# Side-chain substitutions in a minibinder against an archaeal B3/B4 domain

An isoleucine in a loop of the target is the most distinctive residue of this site, with several binder side chains gathered around it. The target is an archaeal B3/B4 tRNA-binding domain-containing protein, and the binder is a 72-residue minibinder. All structures and binding changes described here come from computational prediction, not measurement.

Target sequence: MCERDDVKEALLRGLGVRFHVDEDVRRKFEGIHIGVSVLRGVKCAGSVGSDEMEREIRNTEAEIRSRYTLDTLKDVPLIRLQRDFFWRMGIDPTKVRPASEALIRRILAGKNLPRISPVVNAYNIASVRTLITFSAFDADRISYADEIVLNVRFARDGEEVTLIGNRKRRLKNELVLTDTSNILCVYVHGDVDSTKVREDTENILIVAYGVPGIDIRDLERGISVATEYVQRFAGGEILFKKVF

Starting binder sequence: MKEFDVFELNYYLLKSDEILEDADSKEELEEMEEIAKEVYEYTSGFPEFKGLAKDFKEFIKEFEELLEEMDE

A model of the two together, with the target as the first chain:
């Protein structure tokens, strides 16, 4: 079996990524897409507060305040698509909001985007600017052979995960994103703890979530903007970027 | 003292906003207030999290106000 260092080398030599959606998911949800990027050499440990990062966060906050109001946010087409997707999954989006909308609502309520880490700050900025939601995973903890294979399927009744925040959850039929062996995230409910980005993570997989009905160009912009902000704030080299 | 990674901090910040807008029960508010206190204690130990500590101090105040209203 390859050691962790051997896997990192395979990633550097031209890692491929494939994406599949199970047939029963395709029948229920037309047009599930994701954007994917892989970066190597990212500095995931780091303090917030660089002058560039702070300026970009403040600029983003100001732009969001000028672009939206709480009354108009519900009419933004991408926000409506995300809310419709939540309803179709049986989740009331007025009680549990898509992350992009939640961040925008925070800004419109007079609060600030959080200053947490270069990677988290990067994709929070990207999320409010593009209205796309993102996950970030430790690429060295993803299970794969020659290439990363990502799949969207319904959970099997009784599957258990531990989500970020030590949130143990027994699944029934939730929509999940998986690698070859493991659930990486549960749609709406969050990312699994075992594959989360950590301070010692050097290689990251970013996923941009394309809900049914999305214009692919919006998803392409989403993954590109998120990847660029991660590079600006945390460094790294792009090894892969594609929309599926 | 409980420790929090950066993704947990992001999650609890957004969850706190969500609960303040639409809390369903006294128990939910009490649980979130307890978490907010733990996050506040943790983030207060790091200069780089001064802004987050301020956010969670405010969340604690807001949760306490809502709990008082429910006790009435």
């Amino acid at each position: 079996m390859c050691e962790r260092d051997d896997v990192k080398e395979a990633l550097l030599r031209g890692l491929g990524v494939r994406f599949h959606v199970d047939e029963d998911v395709r029948r229920k949800f037309e047009g599930i897409h994701i954007g994917v990027s892989v970066l190597r050499g990212v500095k995931c440990a780091g303090s917030v507060g660089s002058d560039e990062m702070e300026r970009e966060i403040r600029n983003t906050e100001a732009e969001i305040r000028s672009r939206y109001t709480l009354d108009t946010l519900k009419d933004v087409p991408l926000i409506r698509l995300q809310r419709d997707f939540f309803w179709r999954m049986g989740i009331d989006p007025t009680k549990v909001r898509p992350a992009s909308e939640a961040l925008i609502r925070r800004i419109l309520a007079g609060k600030n985007l959080p200053r947490i880490s270069p990677v988290v700050n990067a994709y929070n900025i990207a999320s409010v600017r593009t209205l796309i939601t993102f996950s970030a995973f430790d690429a060295d903890r993803i299970s794969y052979a020659d290439e990363i294979v990502l799949n969207v399927r319904f959970a099997r009744d009784g599957e258990e995960v531990t989500l970020i925040g030590n949130r143990k959850r027994r699944l029934k039929n939730e929509l999940v994103l998986t690698d070859t062996s493991n659930i990486l995230c549960v749609y709406v409910h969050g990312d699994v703890d075992s594959t989360k980005v950590r301070e010692d993570t050097e290689n990251i997989l970013i996923v941009a979530y394309g809900v049914p009905g999305i214009d692919i160009r919006d998803l392409e912009r989403g993954i590109s903007v998120a990847t660029e902000y991660v590079q600006r704030f945390a460094g790294g080299e792009i090894l892969f970027k594609k929309v599926f | 003292m409980k420790e929090f990674d950066v993704f947990e901090l992001n999650y609890y910040l957004l969850k706190s906003d969500e609960i303040l807008e639409d809390a369903d029960s006294k128990e939910e508010l009490e649980e979130m207030e307890e978490i907010a206190k733990e996050v506040y204690e943790y983030t207060s130990g790091f200069p780089e999290f001064k802004g987050l500590a301020k956010d969670f101090k405010e969340f604690i105040k807001e949760f306490e106000e809502l709990l008082e209203e429910m006790d009435e």

In the starting model, the binder's first helix lies along the target, from D193 and K196 at one end to K95 and R97 at the other. Binder V6, N10, F49 and L52 surround that isoleucine, target I116. Each variant is built on the best design so far and compared with it.

## L14K/D55N

Binder L14 packs against target A102 and L103, while D55, in the third helix, forms a salt bridge with target R106. According to the prediction, the L14K/D55N variant binds far worse than the starting design. No reliable pose emerges. Placing a charge against a nonpolar patch and removing an ion pair could each be costly, and their effects cannot be separated.

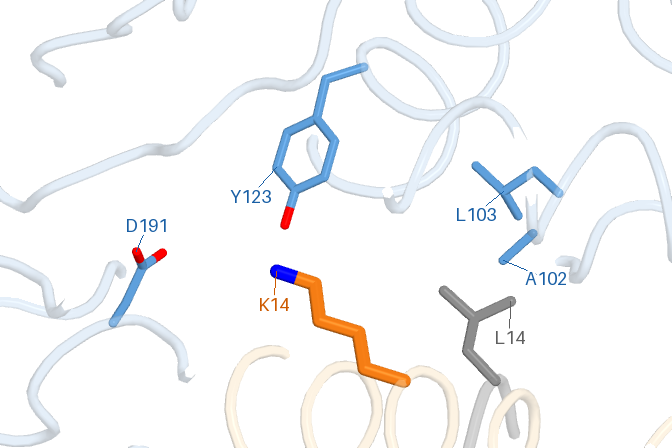
L14K laid onto the earlier design's pose near target A102, L103, Y123 and D191, with the old side chain gray, the new one orange and target residues blue. Here and below, any dashes link polar atoms that lie close in one sampled model; the discussion ignores those that don't recur across predictions.

## D17H/F49H

Binder D17, in the first helix, pairs with target R106 and K111, and the loop residue F49 rests on target I116. The predicted effect of D17H/F49H on binding is detrimental. H17 hydrogen-bonds to R106 and still touches K111, but both of its salt bridges are gone, and H49 only grazes I116. Either loss may outweigh the contacts gained elsewhere, which include a salt bridge from binder E58 to K111.

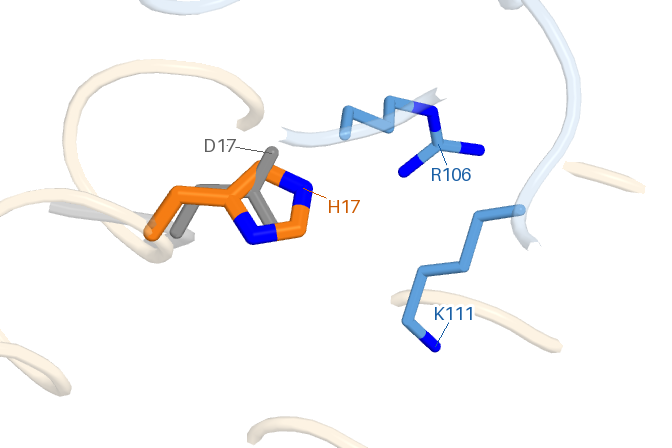
D17H beside target R106 and K111.

## V6Y

Binder V6, early in the first helix, contacts target I116, S117 and V120. The V6Y variant is predicted to bind more tightly and becomes the best design so far. Y6 keeps I116 and S117, gives up V120, and reaches target E199 with both packing and a hydrogen bond. The longer reach may help in this background, even though binder E8 loses its hydrogen bond to the backbone of target G165.

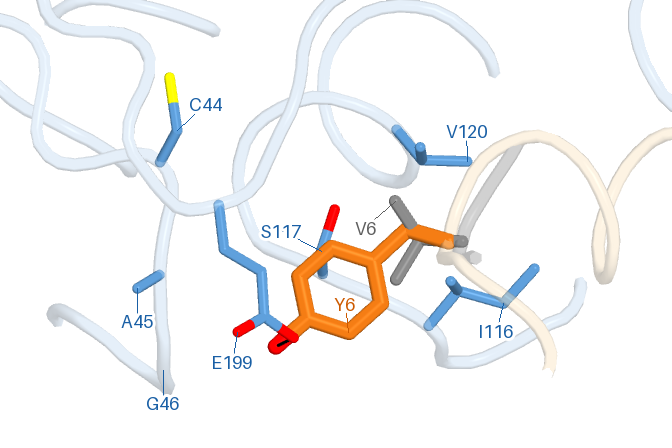
V6Y among target residues including I116, S117, V120 and E199.

## E18Q/D22V

Binder E18, in the first helix, brushes target K95, V96 and R97, and D22, in the following loop, forms a salt bridge with K95. In the model, E18Q/D22V leaves binding about as it is, and the pair is not kept. Both new side chains pack against K95. The salt bridge and the Y6 hydrogen bond to target E199 disappear, suggesting that neither is essential.

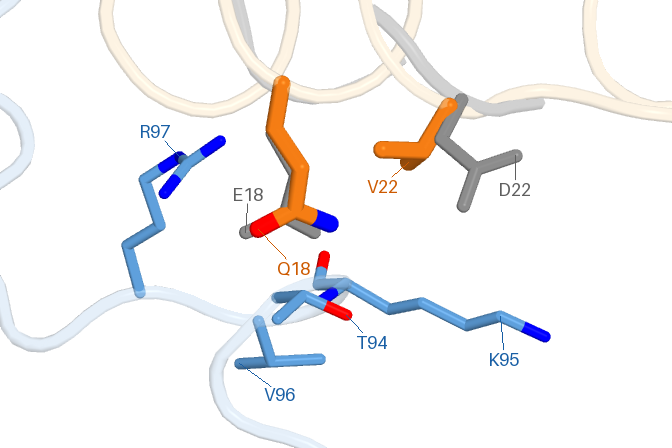
E18Q/D22V near target T94, K95, V96 and R97.

## F7W/D22E

Binder F7, in the first helix, sits against target V120, Y123, I164 and V197, while D22 pairs with target K95. The F7W/D22E variant is predicted to bind much like the best design so far and is not retained. W7 adds contacts with target V119 and A136 and a hydrogen bond to the V197 backbone. E22 moves its salt bridge to R97. The site apparently has room for a larger ring, but the extra contact brings no evident net gain.

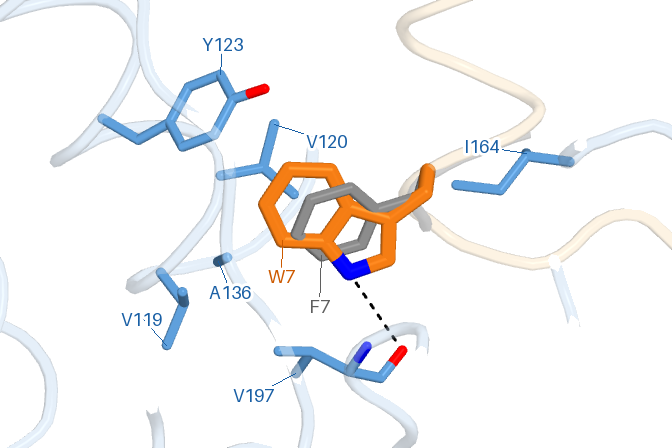
F7W among target V119, V120, Y123, A136, I164 and V197.

## K61E

Binder K61 lies in the third helix and has no persistent contact with the target. The computed effect of K61E is neutral, so lysine stays. E61 also makes no lasting contact, which probably explains why the charge reversal matters so little.

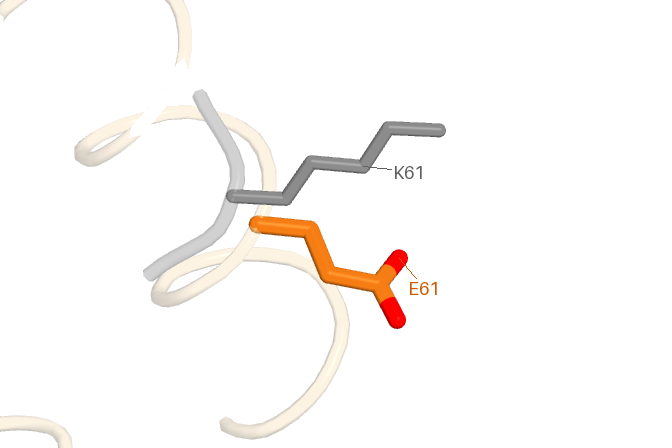
K61E, with no target residue close enough to be drawn.

## E48Q

The binder loop residue E48 makes only marginal contact with target R115. The E48Q variant is expected to be on par with the best design so far and is not adopted. Q48 packs against target V48. The negative charge at this peripheral position seems dispensable.

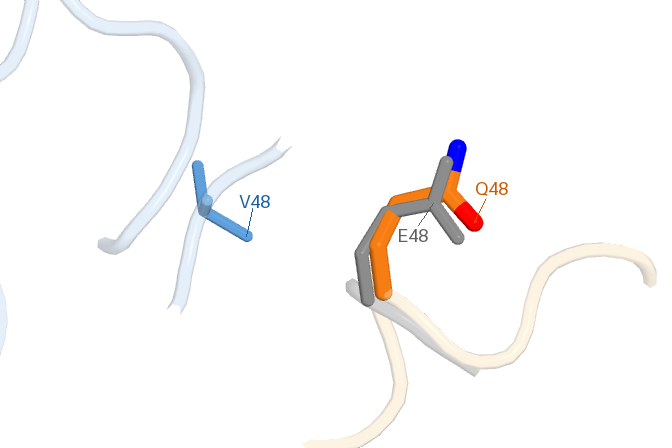
Binder E48Q beside target V48.

## E8D

Binder E8, in the first helix, touches target I164 and G165 and lies near the like-charged D193. Shortening it to aspartate leaves predicted binding essentially unchanged, and E8 remains. D8 hydrogen-bonds to the G165 backbone and forms a salt bridge with target K196, but is still close to D193. Either acidic side chain appears to fit this mixed-charge environment.

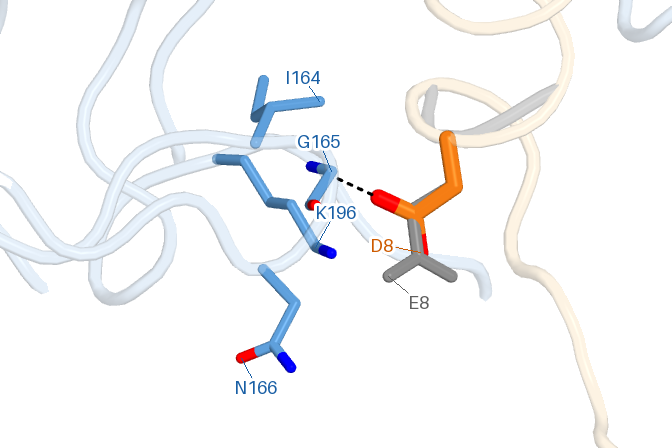
E8D near target I164, G165, N166 and K196.

## L9I

Binder L9, in the first helix, leans on target I116. According to the prediction, the L9I variant binds worse than the best design so far. I9 still touches I116, but binder F49 loses its contact with that residue and L14 loses target A102. Branching close to the helix backbone may disturb the neighboring packing, even though size and hydrophobicity are preserved.

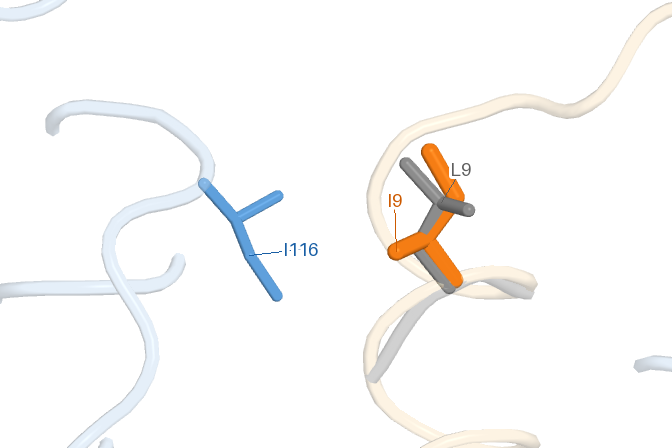
L9I beside target I116.

## E48D/L52M

Binder E48 skims target R115, and L52, in the third helix, packs against target I116. The modelled effect of E48D/L52M is unfavorable. D48 touches target V48, and M52 remains on I116, so the contacts offer no clear explanation. The earlier tolerance of E48Q points tentatively to the more flexible methionine, but neither substitution is isolated.

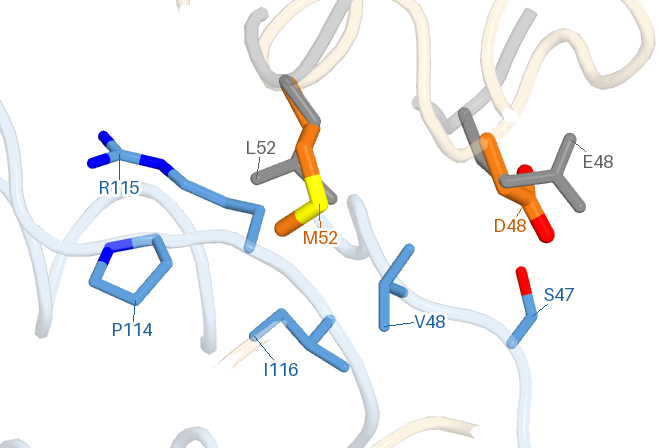
E48D/L52M near target S47, V48, P114, R115 and I116.

## L52F

Here binder L52, which rests on target I116, is replaced alone. The L52F variant is predicted to bind far more weakly. F52 makes only glancing contact with target P114, R115 and I116. Further away, binder Y6 loses target S117 and D5 no longer packs on K196, although a few new contacts form. The rigid ring probably fits poorly where leucine sits and shifts the interface.

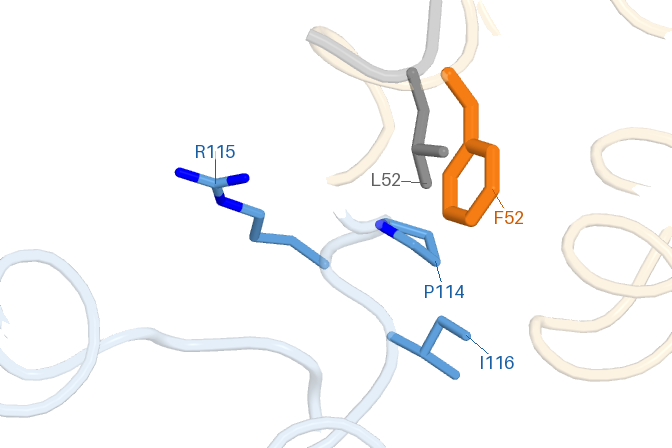
L52F near target P114, R115 and I116.

## F7H/F49I

Binder F7 contacts target V120, Y123, I164 and V197, and F49 contacts target I116. In the model, F7H/F49I greatly weakens binding. H7 loses V120 but hydrogen-bonds to Y123 and the V197 backbone, while I49 scarcely reaches R115 and I116. Both variants that replace F49 loosen its contact with I116 and fare worse, which suggests a role for phenylalanine, although each carries a second substitution.

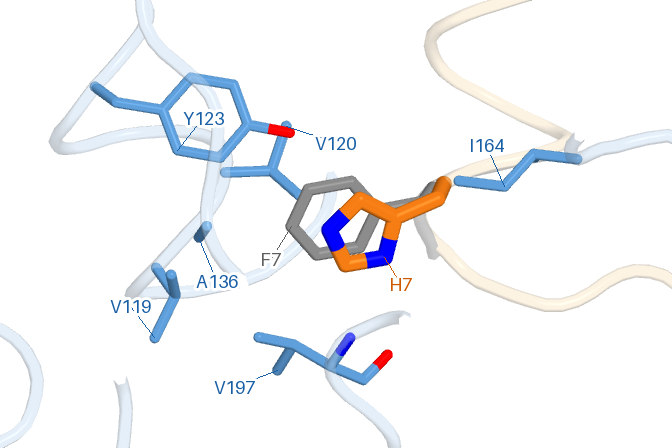
F7H among target residues including V120, Y123, I164 and V197.

## F7E/Y12R

This variant changes binder F7, in its largely nonpolar site, together with Y12, a first-helix residue that hydrogen-bonds to the backbone of target G165. According to the prediction, F7E/Y12R binds better, and it becomes the best design so far, with Y6 carried along.

E7 hydrogen-bonds to target Y123 and touches I164, giving up V120 and V197. R12 preserves the bond to G165, while Y6 loses its hydrogen bond to target E199. These contacts do not readily explain the gain, and neither substitution can take sole credit. The bond to Y123 is no guarantee of improvement, since H7 also makes it.

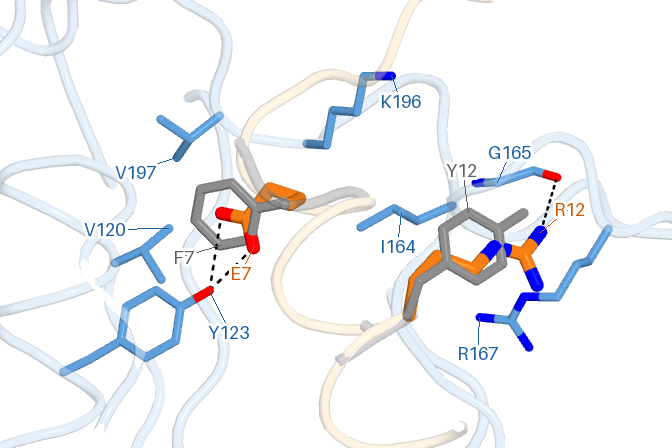
F7E/Y12R among target residues including Y123, I164, G165, R167 and K196.

## E8K

In the updated design, binder E8 packs against target G165. The predicted effect of E8K is strongly detrimental. K8 keeps that contact, while binder E3 comes close to the like-charged target E199 and D200. Given the earlier tolerance of aspartate, charge is a plausible cause: lysine may be unwelcome near target K196, and any resulting shift could bring the acidic groups together.

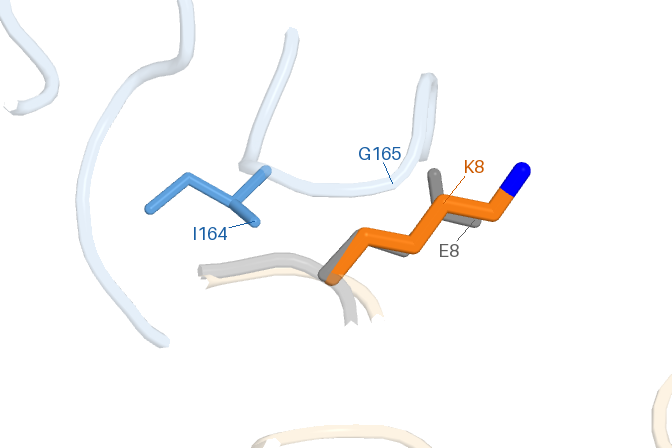
E8K beside target I164 and G165.

## N10D/L13P

Both positions lie in the binder's first helix. N10 packs against target I116 and V120 and hydrogen-bonds to N124, while L13 contacts target R106 and P114. The N10D/L13P variant is expected to bind far more loosely, and its placement on the target is uncertain. Proline probably disrupts the main binding helix, and aspartate would put a charge against nonpolar side chains. Either could be responsible.

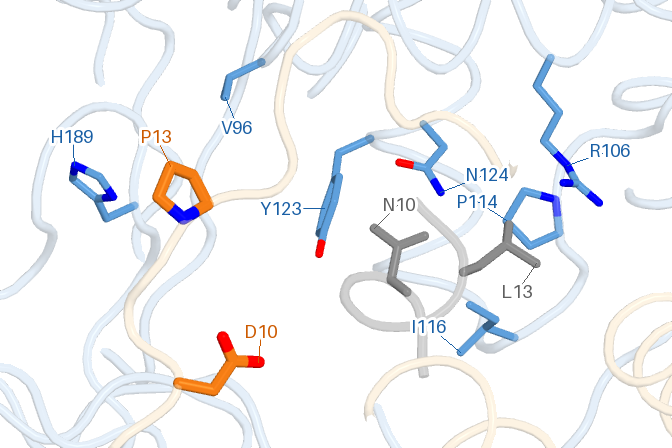
N10D/L13P laid onto the earlier design's pose, near target residues including R106, P114, I116 and N124.

## D55S/F56Y

In the binder's third helix, D55 pairs with target R106, while F56 has no stable target contact. D55S/F56Y sharply weakens predicted binding and yields no dependable pose. As with L14K/D55N, the acid facing R106 is removed, so this salt bridge may be important. An effect of the added Y56 hydroxyl on the binder's own packing cannot be excluded.

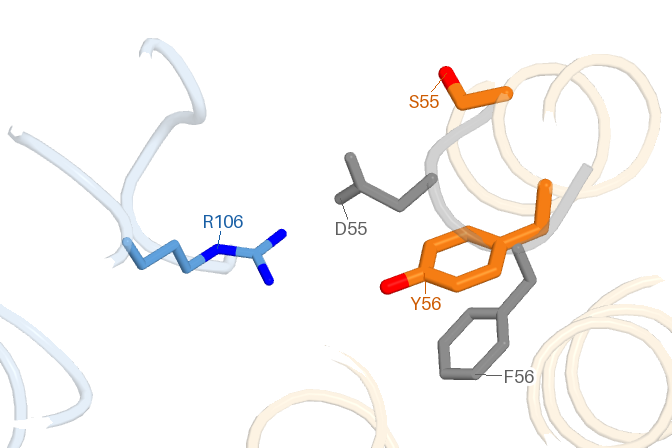
D55S/F56Y with target R106.

## R12K/D22Y

Binder R12 hydrogen-bonds to the backbone of target G165, and D22 now lies only loosely against target K95. According to the prediction, the R12K/D22Y variant binds far worse than the best design so far. K12 has no sustained target contact. Y22 packs against target T94, K95 and R97 and hydrogen-bonds to R97 and the T94 backbone.

Position 22 tolerates valine and glutamate in earlier pairs, so suspicion falls on the lost bond to G165, which both tyrosine and arginine supply from position 12. The bulky Y22 could still contribute.

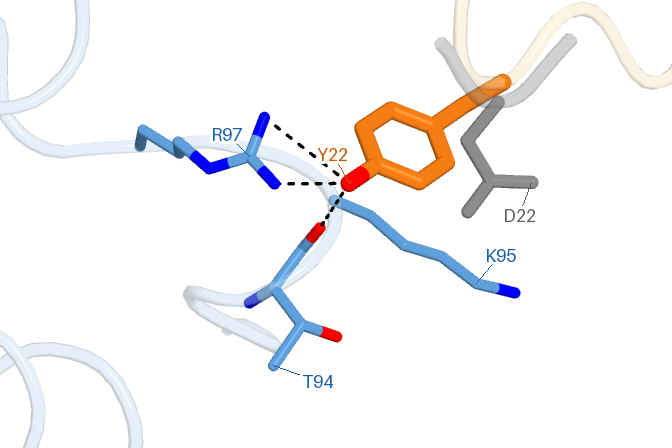
D22Y beside target T94, K95 and R97.

## Y6V

Binder Y6 packs against target I116, S117 and E199, and this substitution restores the starting valine. The computed effect of Y6V is neutral, so tyrosine is retained. V6 exchanges E199 for target V120, and binder L9 regains contact with I116. The earlier advantage of tyrosine thus seems to depend on its background, perhaps because its hydrogen bond to E199 is already absent after F7E/Y12R.

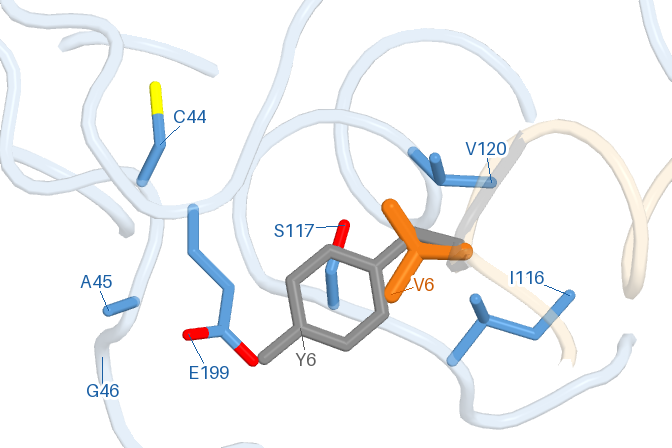
Y6V among target residues including I116, S117, V120 and E199.

## Final design

The best design overall carries V6Y/F7E/Y12R. It is predicted to bind far better than the starting design, and its interface is modelled with confidence.

Final binder sequence: MKEFDYEELNYRLLKSDEILEDADSKEELEEMEEIAKEVYEYTSGFPEFKGLAKDFKEFIKEFEELLEEMDE

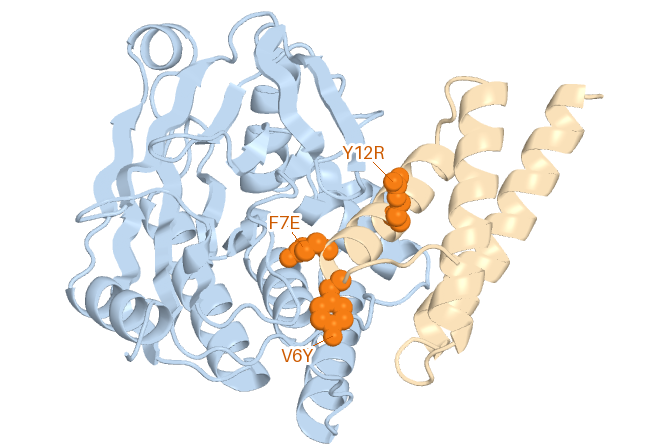
The whole final complex, with the target pale blue, the binder pale orange and side chains that differ from the start shown as orange spheres.

## What the target wants from a binder

The predictions favor close nonpolar packing around target I116. Binder L9 and L52 have the most direct support, since isoleucine at 9 and phenylalanine at 52 each weaken predicted binding alone. Paired substitutions also argue for keeping F49, along with L13 against target R106 and P114, L14 against A102 and L103, and the neutral amide N10 beside N124. Position 6 accepts tyrosine or valine in the final background.

Among polar contacts, the models favor acids at binder positions 17 and 55 facing target R106, with D17 also reaching K111, although this evidence likewise comes from pairs. Position 8 suits an acid. Position 12 appears to need a side chain that can hydrogen-bond to the target G165 backbone, and the preferred combination is R12 with E7, which bonds to target Y123. Binder positions 18, 22, 48 and 61 tolerate some change without predicted gain.

The predictions argue against lysine at position 8 and, less directly, against lysine at 12, proline within the first helix, and charges at 10 or 14. Added bulk or extra contacts alone do not reliably improve predicted binding to this target.